# Editing a minibinder against a WbuC-family cupin

A tyrosine on a loop of the target lay where two helices of a 71-residue minibinder could both reach it, in a site otherwise rich in charged side chains. The target was a cupin fold metalloprotein of the WbuC family, from Alteromonadaceae. Every structure and outcome described here came from computation, with nothing measured at the bench.

Target sequence: MDIKLFNNQMFAKLDESAKSSVRRRSNCNIHEDYQASVQRLFITLYPDSYVRPHKHVQYDKWEFFLMISGEIAFLLFDDSGVCTHRYHLSATGENKGLEIPSGVWHAAVPLEQPATFFEVKQGPYIAMDDKGFASWAPQEGDTSVPDFLARLKHIQPGESVGGL

Starting binder: DFFGRIKEVMPMMTPKRRRQLRSLLNAIQQGLNIMAKKGKVSTDILLDIEDNYQDIIELMEEVLREKGLIQ

Computed backbone of the complex, before any changes:
């Protein structure tokens, strides 16, 4: 019998992996492999982890997010990098999670502490290409990332990431 | 080398573990194909590839640990 418990040991290992990662984040995949029709994972992000704003270009690639711990700003953008929505998500606050349809520019930005959330998305896995990454956002590893991430943490609806 | 290590460990894997390995290798190949088609290197894609390589290393270490070949 293949019972998987989501217990404190699992989350502690995930946190240790995220903390020691160059990207300052890590996944615990629950799905058996990338071909699974429903992909389920936990992800822990540290506050300095930069997840480049992106969208899923494939038809009907919805994504579901539910907070386990910590807090994030979940941001939506238009094609030009203007913030259209900001949701404060936390396990203990008013907004615990959300679901987005395919084709929506989004970013998950951890606030002051590491954040862990549960993600469910339509499979199979498809590697992100240039069309899925926002051209107005720096590549991961770019020297401008710390300043850009700081702007994302405070950006409000109606404001642009570029300001120009 | 990395692929040599895979050839050594793969016979010890269950069918489930082999499917996981294959999907990780396919994800790496997808990233490489995207950069080849565009004719340019993407740091975002390279970091995703590196994460998939690390997942393969962890998968192989789990198999070896289960067989008592490492701690």
């Amino acid at each position: 019998m293949d019972i998987k418990l989501f217990n404190n040991q699992m989350f502690a290992k995930l946190d240790e992996s995220a903390k020691s990662s160059v990207r300052r984040r890590s996944n615990c995949n629950i799905h058996e492999d990338y071909q699974a029709s429903v992909q389920r994972l936990f992800i822990t992000l540290y506050p300095d982890s930069y997840v480049r704003p992106h969208k899923h270009v494939q038809y009907d690639k919805w994504e579901f997010f539910l907070m386990i711990s910590g807090e994030i700003a979940f941001l939506l953008f238009d094609d030009s990098g203007v913030c259209t929505h900001r949701y404060h998500l936390s396990a203990t606050g008013e907004n615990k999670g959300l679901e987005i349809p395919s084709g929506v520019w989004h970013a998950a930005v951890p606030l002051e502490q590491p954040a862990t959330f549960f993600e469910v998305k339509q499979g199979p896995y498809i590697a992100m290409d240039d069309k899925g990454f926002a051209s107005w956002a720096p590549q991961e590893g770019d020297t401008s990332v710390p300043d850009f991430l700081a702007r994302l943490k405070h950006i409000q609806p109606g404001e642009s990431v570029g300001g120009l | 080398d990395f692929f040599g290590r895979i050839k050594e460990v793969m016979p010890m894997m269950t069918p489930k573990r082999r499917r996981q390995l294959r999907s990780l290798l396919n994800a790496i190949q997808q990233g490489l194909n995207i950069m080849a088609k565009k004719g340019k290197v993407s740091t975002d894609i390279l970091l995703d590839i590196e994460d998939n390589y690390q997942d393969i290393i962890e998968l192989m270490e789990e198999v070896l640990r289960e067989k008592g070949l490492i701690q």

In the starting model, binder helix 2 ran from target E32 and D33, past the tyrosine, Y34, to target A127 and D129. Helix 3 presented aspartates to target R23 and R52. Each variant was built from, and compared with, the best design so far, called the template.

## K38L, V41K, S42N and D55E

Binder K38 grazed target D130, S42 grazed target Q139, and D55 just reached target Y34, while V41 had no lasting partner. The variant outperformed the starting design in silico and became the template.

L38 rested against target D130, and N42 hydrogen-bonded to it. K41 only brushed target Q139, and E55 made no consistent contact. An asparagine amide is a good donor for a carboxylate, so better engagement of that aspartate may have helped, although no edit was tested alone.

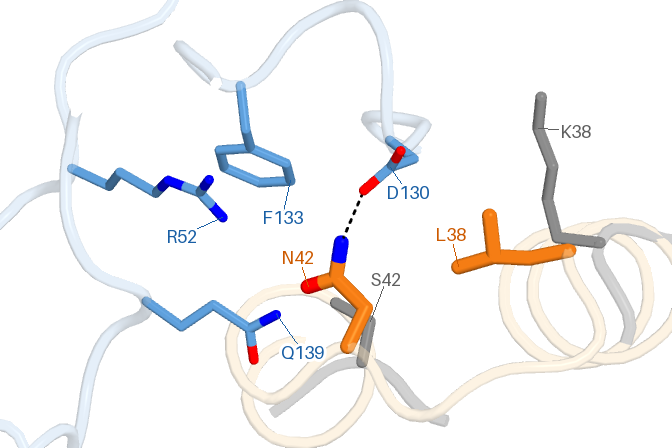
Binder edits S42N and K38L near target R52, D130, F133 and Q139, with old side chains in gray, new ones in orange and target residues in blue. The close-ups each come from a single predicted structure, whose polar contacts are dashed; the text follows the consensus of the predictions, so the two can differ.

## R22D

Binder R22, on helix 2, had no regular contact with the target. With aspartate there, the variant underperformed by a wide margin in silico and was dropped.

It could not be placed reliably on the target, and direct contacts did not explain why. Reversing a charge may have disturbed the binder's own helix or its long-range attraction to acidic target loops.

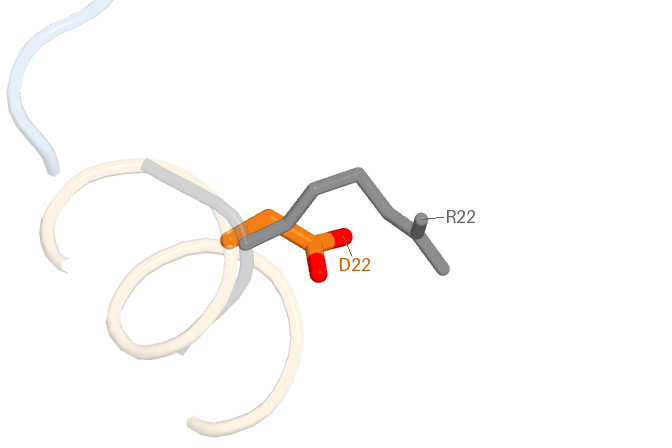
Binder edit R22D laid onto the template's pose, with no target residue near enough to draw.

## N52F

Binder N52, on helix 3, formed a hydrogen bond with target Y34. The phenylalanine variant greatly outperformed the template in silico, and the edit was carried forward.

F52 lay against both Y34 and Y125 of the target. Around it, binder E55 gained a hydrogen bond to target Y34, S23 reached target D33, and Q30 reached target Y125. Binder A27 and D44 lost their packing against target Y34 and R52, respectively. This edit stood alone, so it earned the credit: a ring spanning the tyrosines probably buried more nonpolar surface than the small amide could.

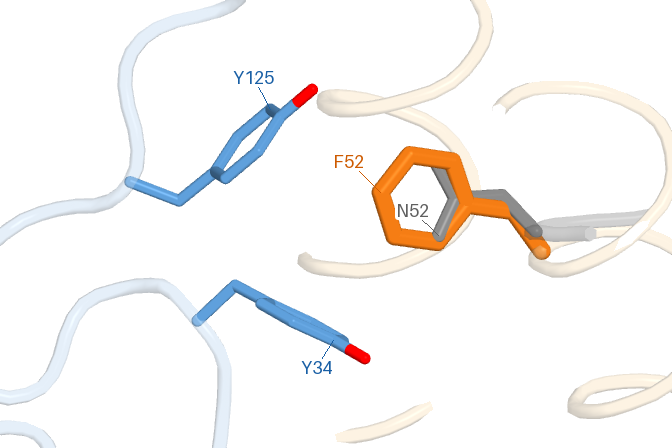
Binder edit N52F beside target Y34 and Y125.

## Q30R and L38I

On helix 2, binder Q30 touched target Y125 and A127 and hydrogen-bonded to the latter's backbone, while L38 leaned on target D130. In silico, the pair underperformed badly, and neither edit was kept.

R30 preserved the backbone bond but shifted its packing to target M128, and I38 had no stable partner. Despite some new contacts elsewhere, binder Q20 and S23 lost their bonds to the backbone of target E32 and Y34. The longer arginine or the β-branched isoleucine may have displaced the helix.

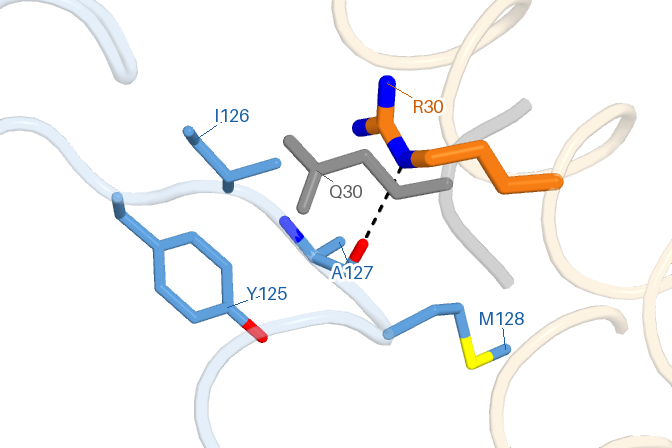
Binder edit Q30R with target Y125, I126, A127 and M128.

## Q20K

Binder Q20, on helix 2, hydrogen-bonded to the backbone of target E32. Lysine roughly matched it in silico, so the template kept glutamine.

K20 settled against target D33. Meanwhile, the salt bridge to target E32 passed from binder R19 to K16. These exchanges apparently cancelled out, so an added positive charge beside an acidic loop brought no clear benefit.

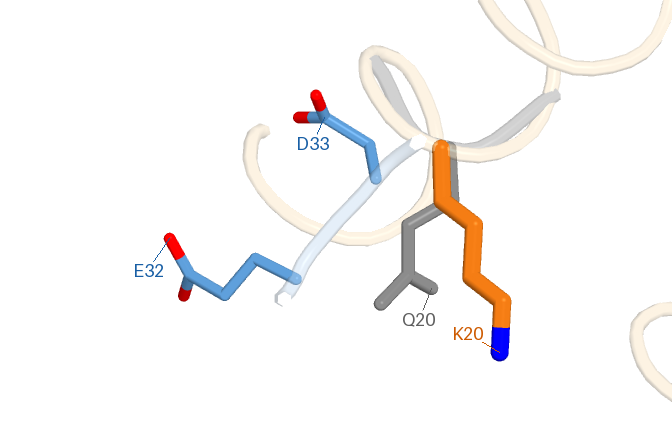
Binder edit Q20K near target E32 and D33.

## K16R

Binder K16, early in helix 2, lay against target E32. The arginine variant performed about as well as the template in silico and was not adopted.

R16 touched the same glutamate, while binder T43 lost its packing on target E140. One long, positive side chain seemed to serve as well as the other.

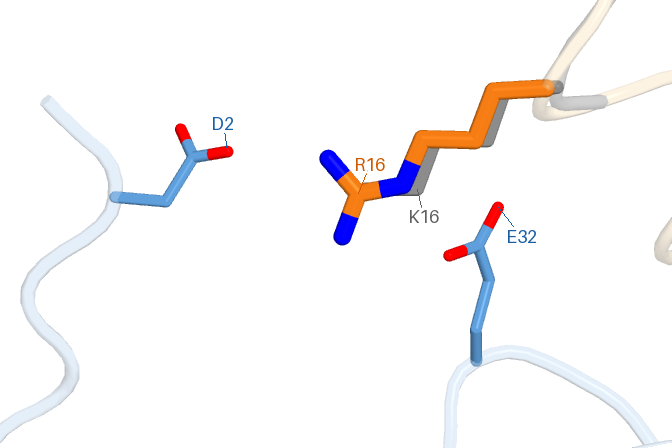
Binder edit K16R with target D2 and E32.

## A27V

Binder A27, midway along helix 2, touched target Y125. Changing it to valine made little difference in silico, and alanine stayed.

V27 reached target Y34 as well as Y125, but binder Q30 lost its contact with target Y125. The extra methyl groups may simply have redistributed the packing.

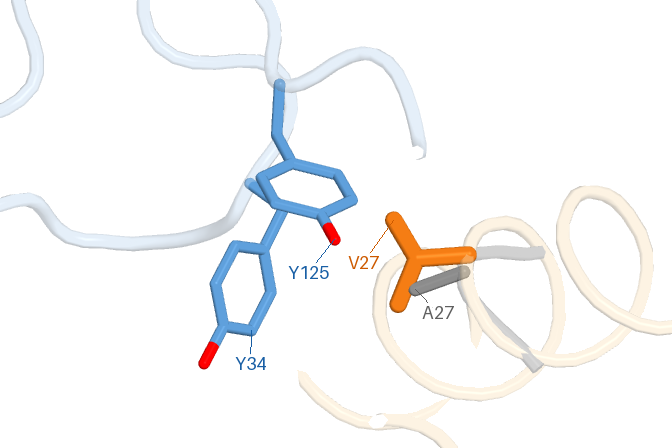
Binder edit A27V beside target Y34 and Y125.

## Q20H and L38Y

Binder Q20 still bonded to the backbone of target E32, and L38 still rested on target D130. Together, these edits outperformed the template in silico, and both were carried forward.

H20 lay against target D33. Y38 covered target D129 and D130 and hydrogen-bonded to D129, which also gained a salt bridge from binder K37. Binder K16 replaced R19 in the bridge to target E32, and D44 moved its packing from target Q139 to R52.

Tyrosine offers a broad ring and a hydroxyl donor, a plausible fit for an acidic loop. Since Q20K had produced similar local contacts without a gain, Y38 was the likelier contributor, though it was never isolated.

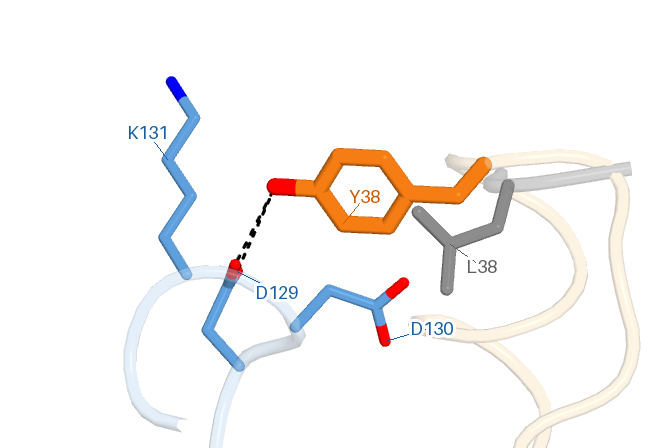
Binder edit L38Y with target D129, D130 and K131.

## D44L

Binder D44, near the start of helix 3, formed a salt bridge with target R52 and touched target F133. It also hydrogen-bonded to the backbone of target E140, despite that residue's like charge. Leucine underperformed severely in silico and was discarded.

The variant had no dependable binding pose. Leucine can form neither side-chain bond, and that loss probably outweighed any relief from charge repulsion.

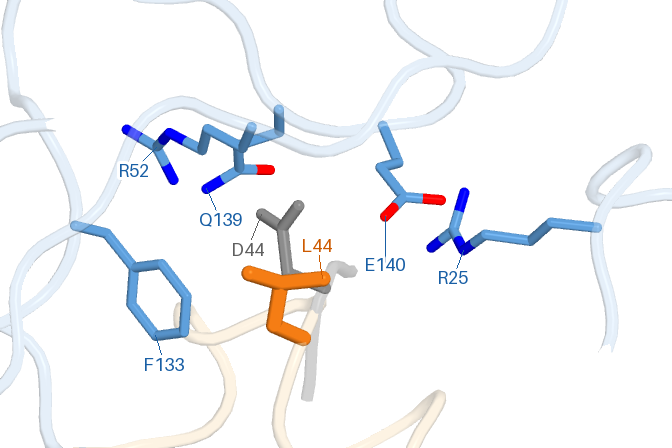
Binder edit D44L among target R25, R52, F133, Q139 and E140.

## S23M and L47R

Binder S23, on helix 2, nestled against target D33 and Y34 and bonded to the tyrosine's backbone. Binder L47, on helix 3, touched target R23 and E140, with its own backbone bonded to that arginine. This variant greatly underperformed in silico, leaving the template unchanged.

Its position on the target was too uncertain to show contacts. Methionine may have crowded the serine's niche, or the new arginine may have been repelled by target R23.

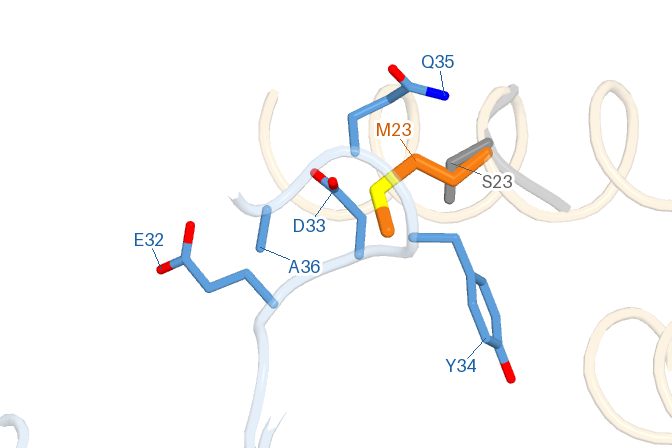
Binder edit S23M laid onto the template's pose, near target E32, D33, Y34, Q35 and A36.

## R19K, L24V, L47P and F52L

Binder R19 only skimmed target D33, and L24 touched target Y34. Binder L47 lay on target R23 and E140, and F52 spanned target Y34 and Y125. The combination underperformed in silico and was set aside.

K19 gained a salt bridge to target D33, and V24 kept its tyrosine contact. P47 retained its packing but lost the backbone bond, while L52 no longer reached target Y125. Nearby, binder N42, T43 and I45 lost contacts with target D130, Q139 and F133, respectively. Proline may have distorted the start of helix 3, and losing the aromatic ring may have added to the cost.

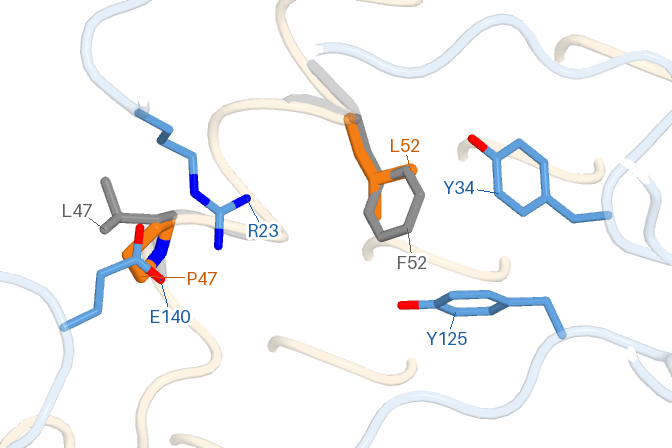
Binder edits L47P and F52L with target R23, Y34, Y125 and E140.

## D51E and E55H

On helix 3, binder D51 formed a salt bridge with target R23, while E55 touched and hydrogen-bonded to target Y34. In silico, the variant underperformed the template, which was retained.

E51 kept the bridge and added packing against the arginine, but H55 scarcely reached the tyrosine. The lost hydrogen bond was the more visible explanation, although the longer, more flexible acid could also have contributed.

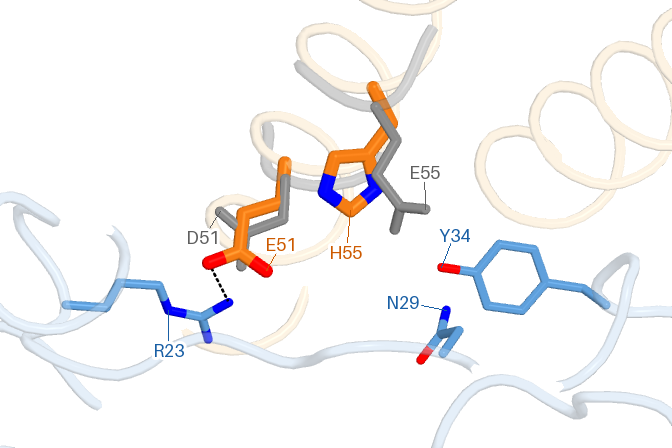
Binder edits D51E and E55H near target R23, N29 and Y34.

## H20L, L24R, Y38M and D44N

Binder H20 touched target D33, L24 touched target Y34, Y38 engaged target D129 and D130, and D44 met target R52, F133 and E140. The variant underperformed heavily in silico, and none of its edits was kept.

No trustworthy arrangement of the complex emerged. The edits removed a hydroxyl at binder position 38, neutralized position 44 and put a charge where leucine had covered a ring. Any of these, or the loss of histidine, might have mattered.

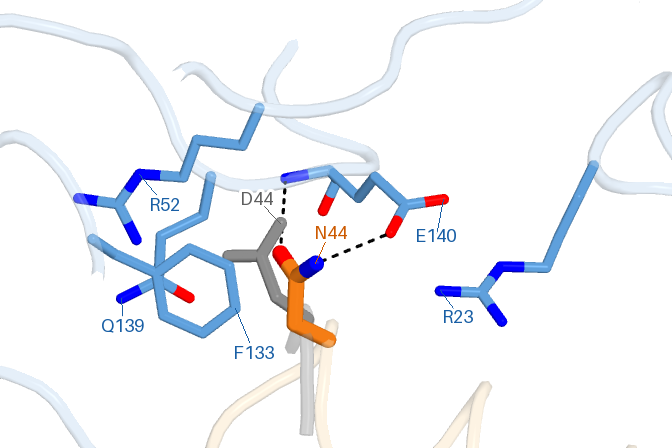
Binder edit D44N among target R23, R52, F133, Q139 and E140.

## D44R

This edit reversed the charge of binder D44, the partner of target R52 and of the target E140 backbone. Arginine underperformed aspartate in silico and was not retained.

R44 still touched target F133 and found a hydrogen bond to the backbone of target M128. However, the aspartate's polar contacts vanished, binder T43 lost its bonds to target Q139, and I34 left target D129. Arginine's reach may explain why it fared less poorly than leucine, but both results suggested a preference for the carboxylate.

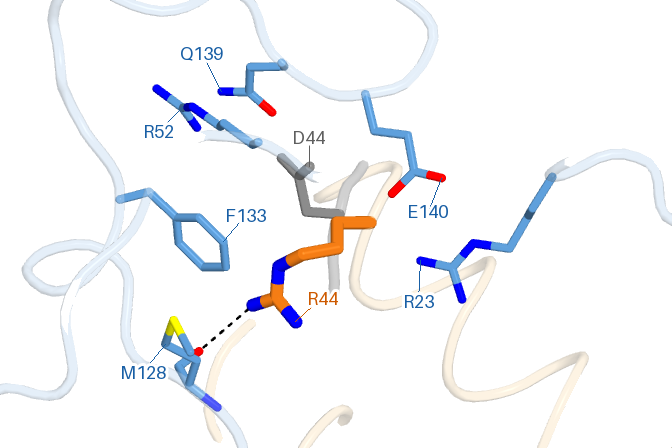
Binder edit D44R with target R23, R52, M128, F133, Q139 and E140.

## K16Y and T43R

Binder K16 formed a salt bridge with target E32. Binder T43, at the start of helix 3, bonded to target Q139 through both backbone and side chain, and touched target E140. The edited design underperformed in silico, so the template stood.

Y16 kept the packing without the bridge. R43 lost the side-chain bond but reached target G141 and formed a salt bridge with target D142, while binder R19 gained one with target D33. The new charge pairs apparently failed to repay what was lost, though the cost could not be assigned to either edit.

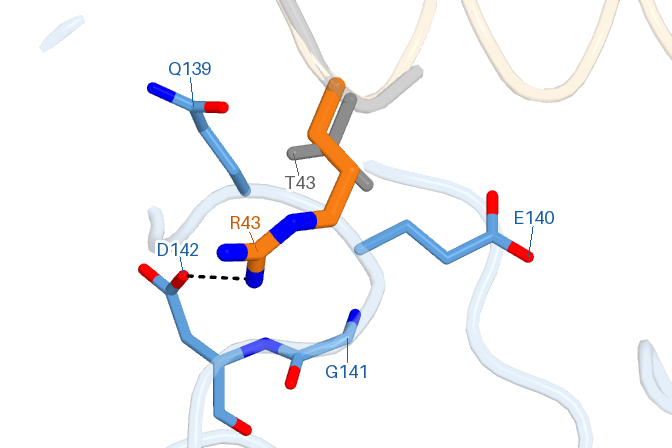
Binder edit T43R beside target Q139, E140, G141 and D142.

## D51Y and F52V

Binder D51 paired with target R23, and its neighbor F52 lay across target Y34 and Y125. By a large margin, this variant underperformed in silico, and it was abandoned.

Its placement on the target was unresolved. Tyrosine cannot make a salt bridge, and valine is probably too short to span the target's rings, so adjacent anchors may have been lost together.

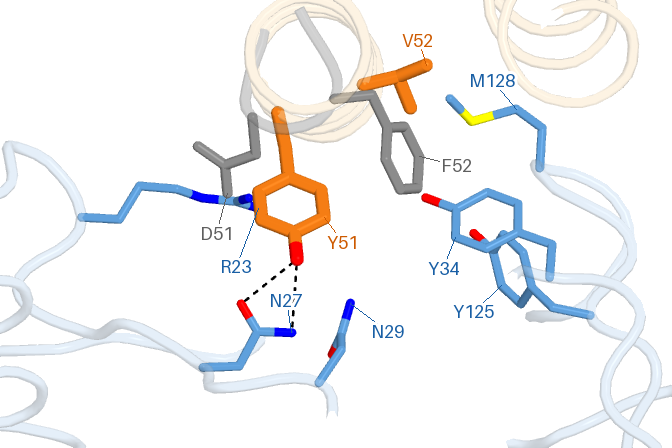
Binder edits D51Y and F52V with target R23, N27, N29, Y34, Y125 and M128.

## A27I and F52L

Binder A27 touched target Y125 from helix 2, while F52 touched target Y34 and Y125 from helix 3. The variant underperformed sharply in silico and did not replace the template.

I27 reached target Y34, Y125 and A127, whereas L52 reached only target Y34. Binder H20 gained contacts, but S23 left target D33, and target D129 lost its bridge to binder K37 and its packing with Y38. Bulk on one helix seemed a poor substitute for a ring on the other, perhaps because it shifted helix 2.

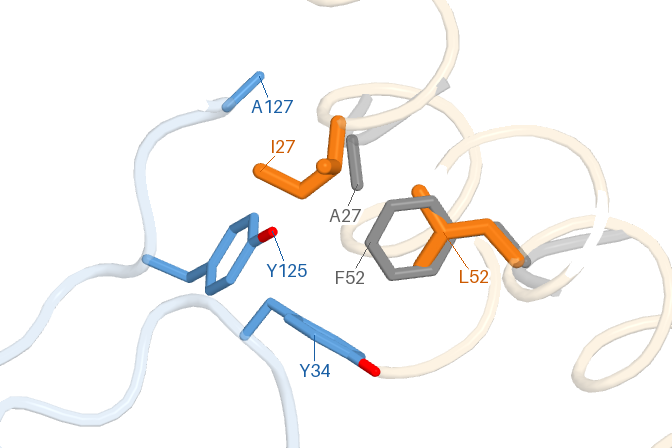
Binder edits A27I and F52L near target Y34, Y125 and A127.

## The resulting design

The best design was the template established by Q20H and L38Y, which far outperformed the start in silico and had a confidently predicted interface. Relative to the start, it carried Q20H, K38Y, V41K, S42N, N52F and D55E.

Final binder: DFFGRIKEVMPMMTPKRRRHLRSLLNAIQQGLNIMAKYGKKNTDILLDIEDFYQEIIELMEEVLREKGLIQ

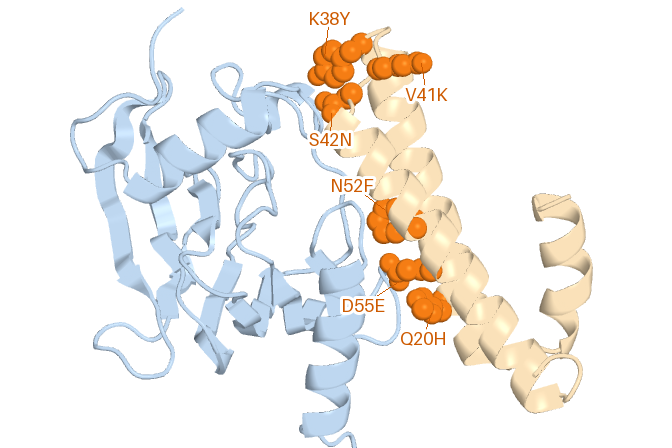
The whole final complex, with the target in pale blue, the binder in pale orange and side chains that differ from the start as orange spheres.

## What this target wants from a binder

The predictions most clearly favored an aromatic ring at binder position 52, spanning target Y34 and Y125, and an aspartate at position 44, facing target R52 and the backbone of target E140. Single edits supported both.

With less certainty, because the edits came in groups, they favored hydrogen-bond donors at binder positions 38 and 42 for target D129 and D130, threonine at 43 for target Q139, and glutamate at 55 for target Y34. They likewise favored keeping binder L47 and D51 against target R23, a small serine at 23, and a positive residue at 16 near target E32. Binder position 20 accepted several polar side chains, and position 27 tolerated alanine or valine.

The predictions disfavored removing the charge at binder position 44 or replacing binder R22 with aspartate, even though that arginine had no regular partner on the target. Combinations that shrank position 52, put proline or arginine at 47, or placed larger side chains at 23 or 30 also fared poorly. Added contacts alone did not ensure better predicted binding, which improved when aromatic packing was added with the main polar anchors still in place.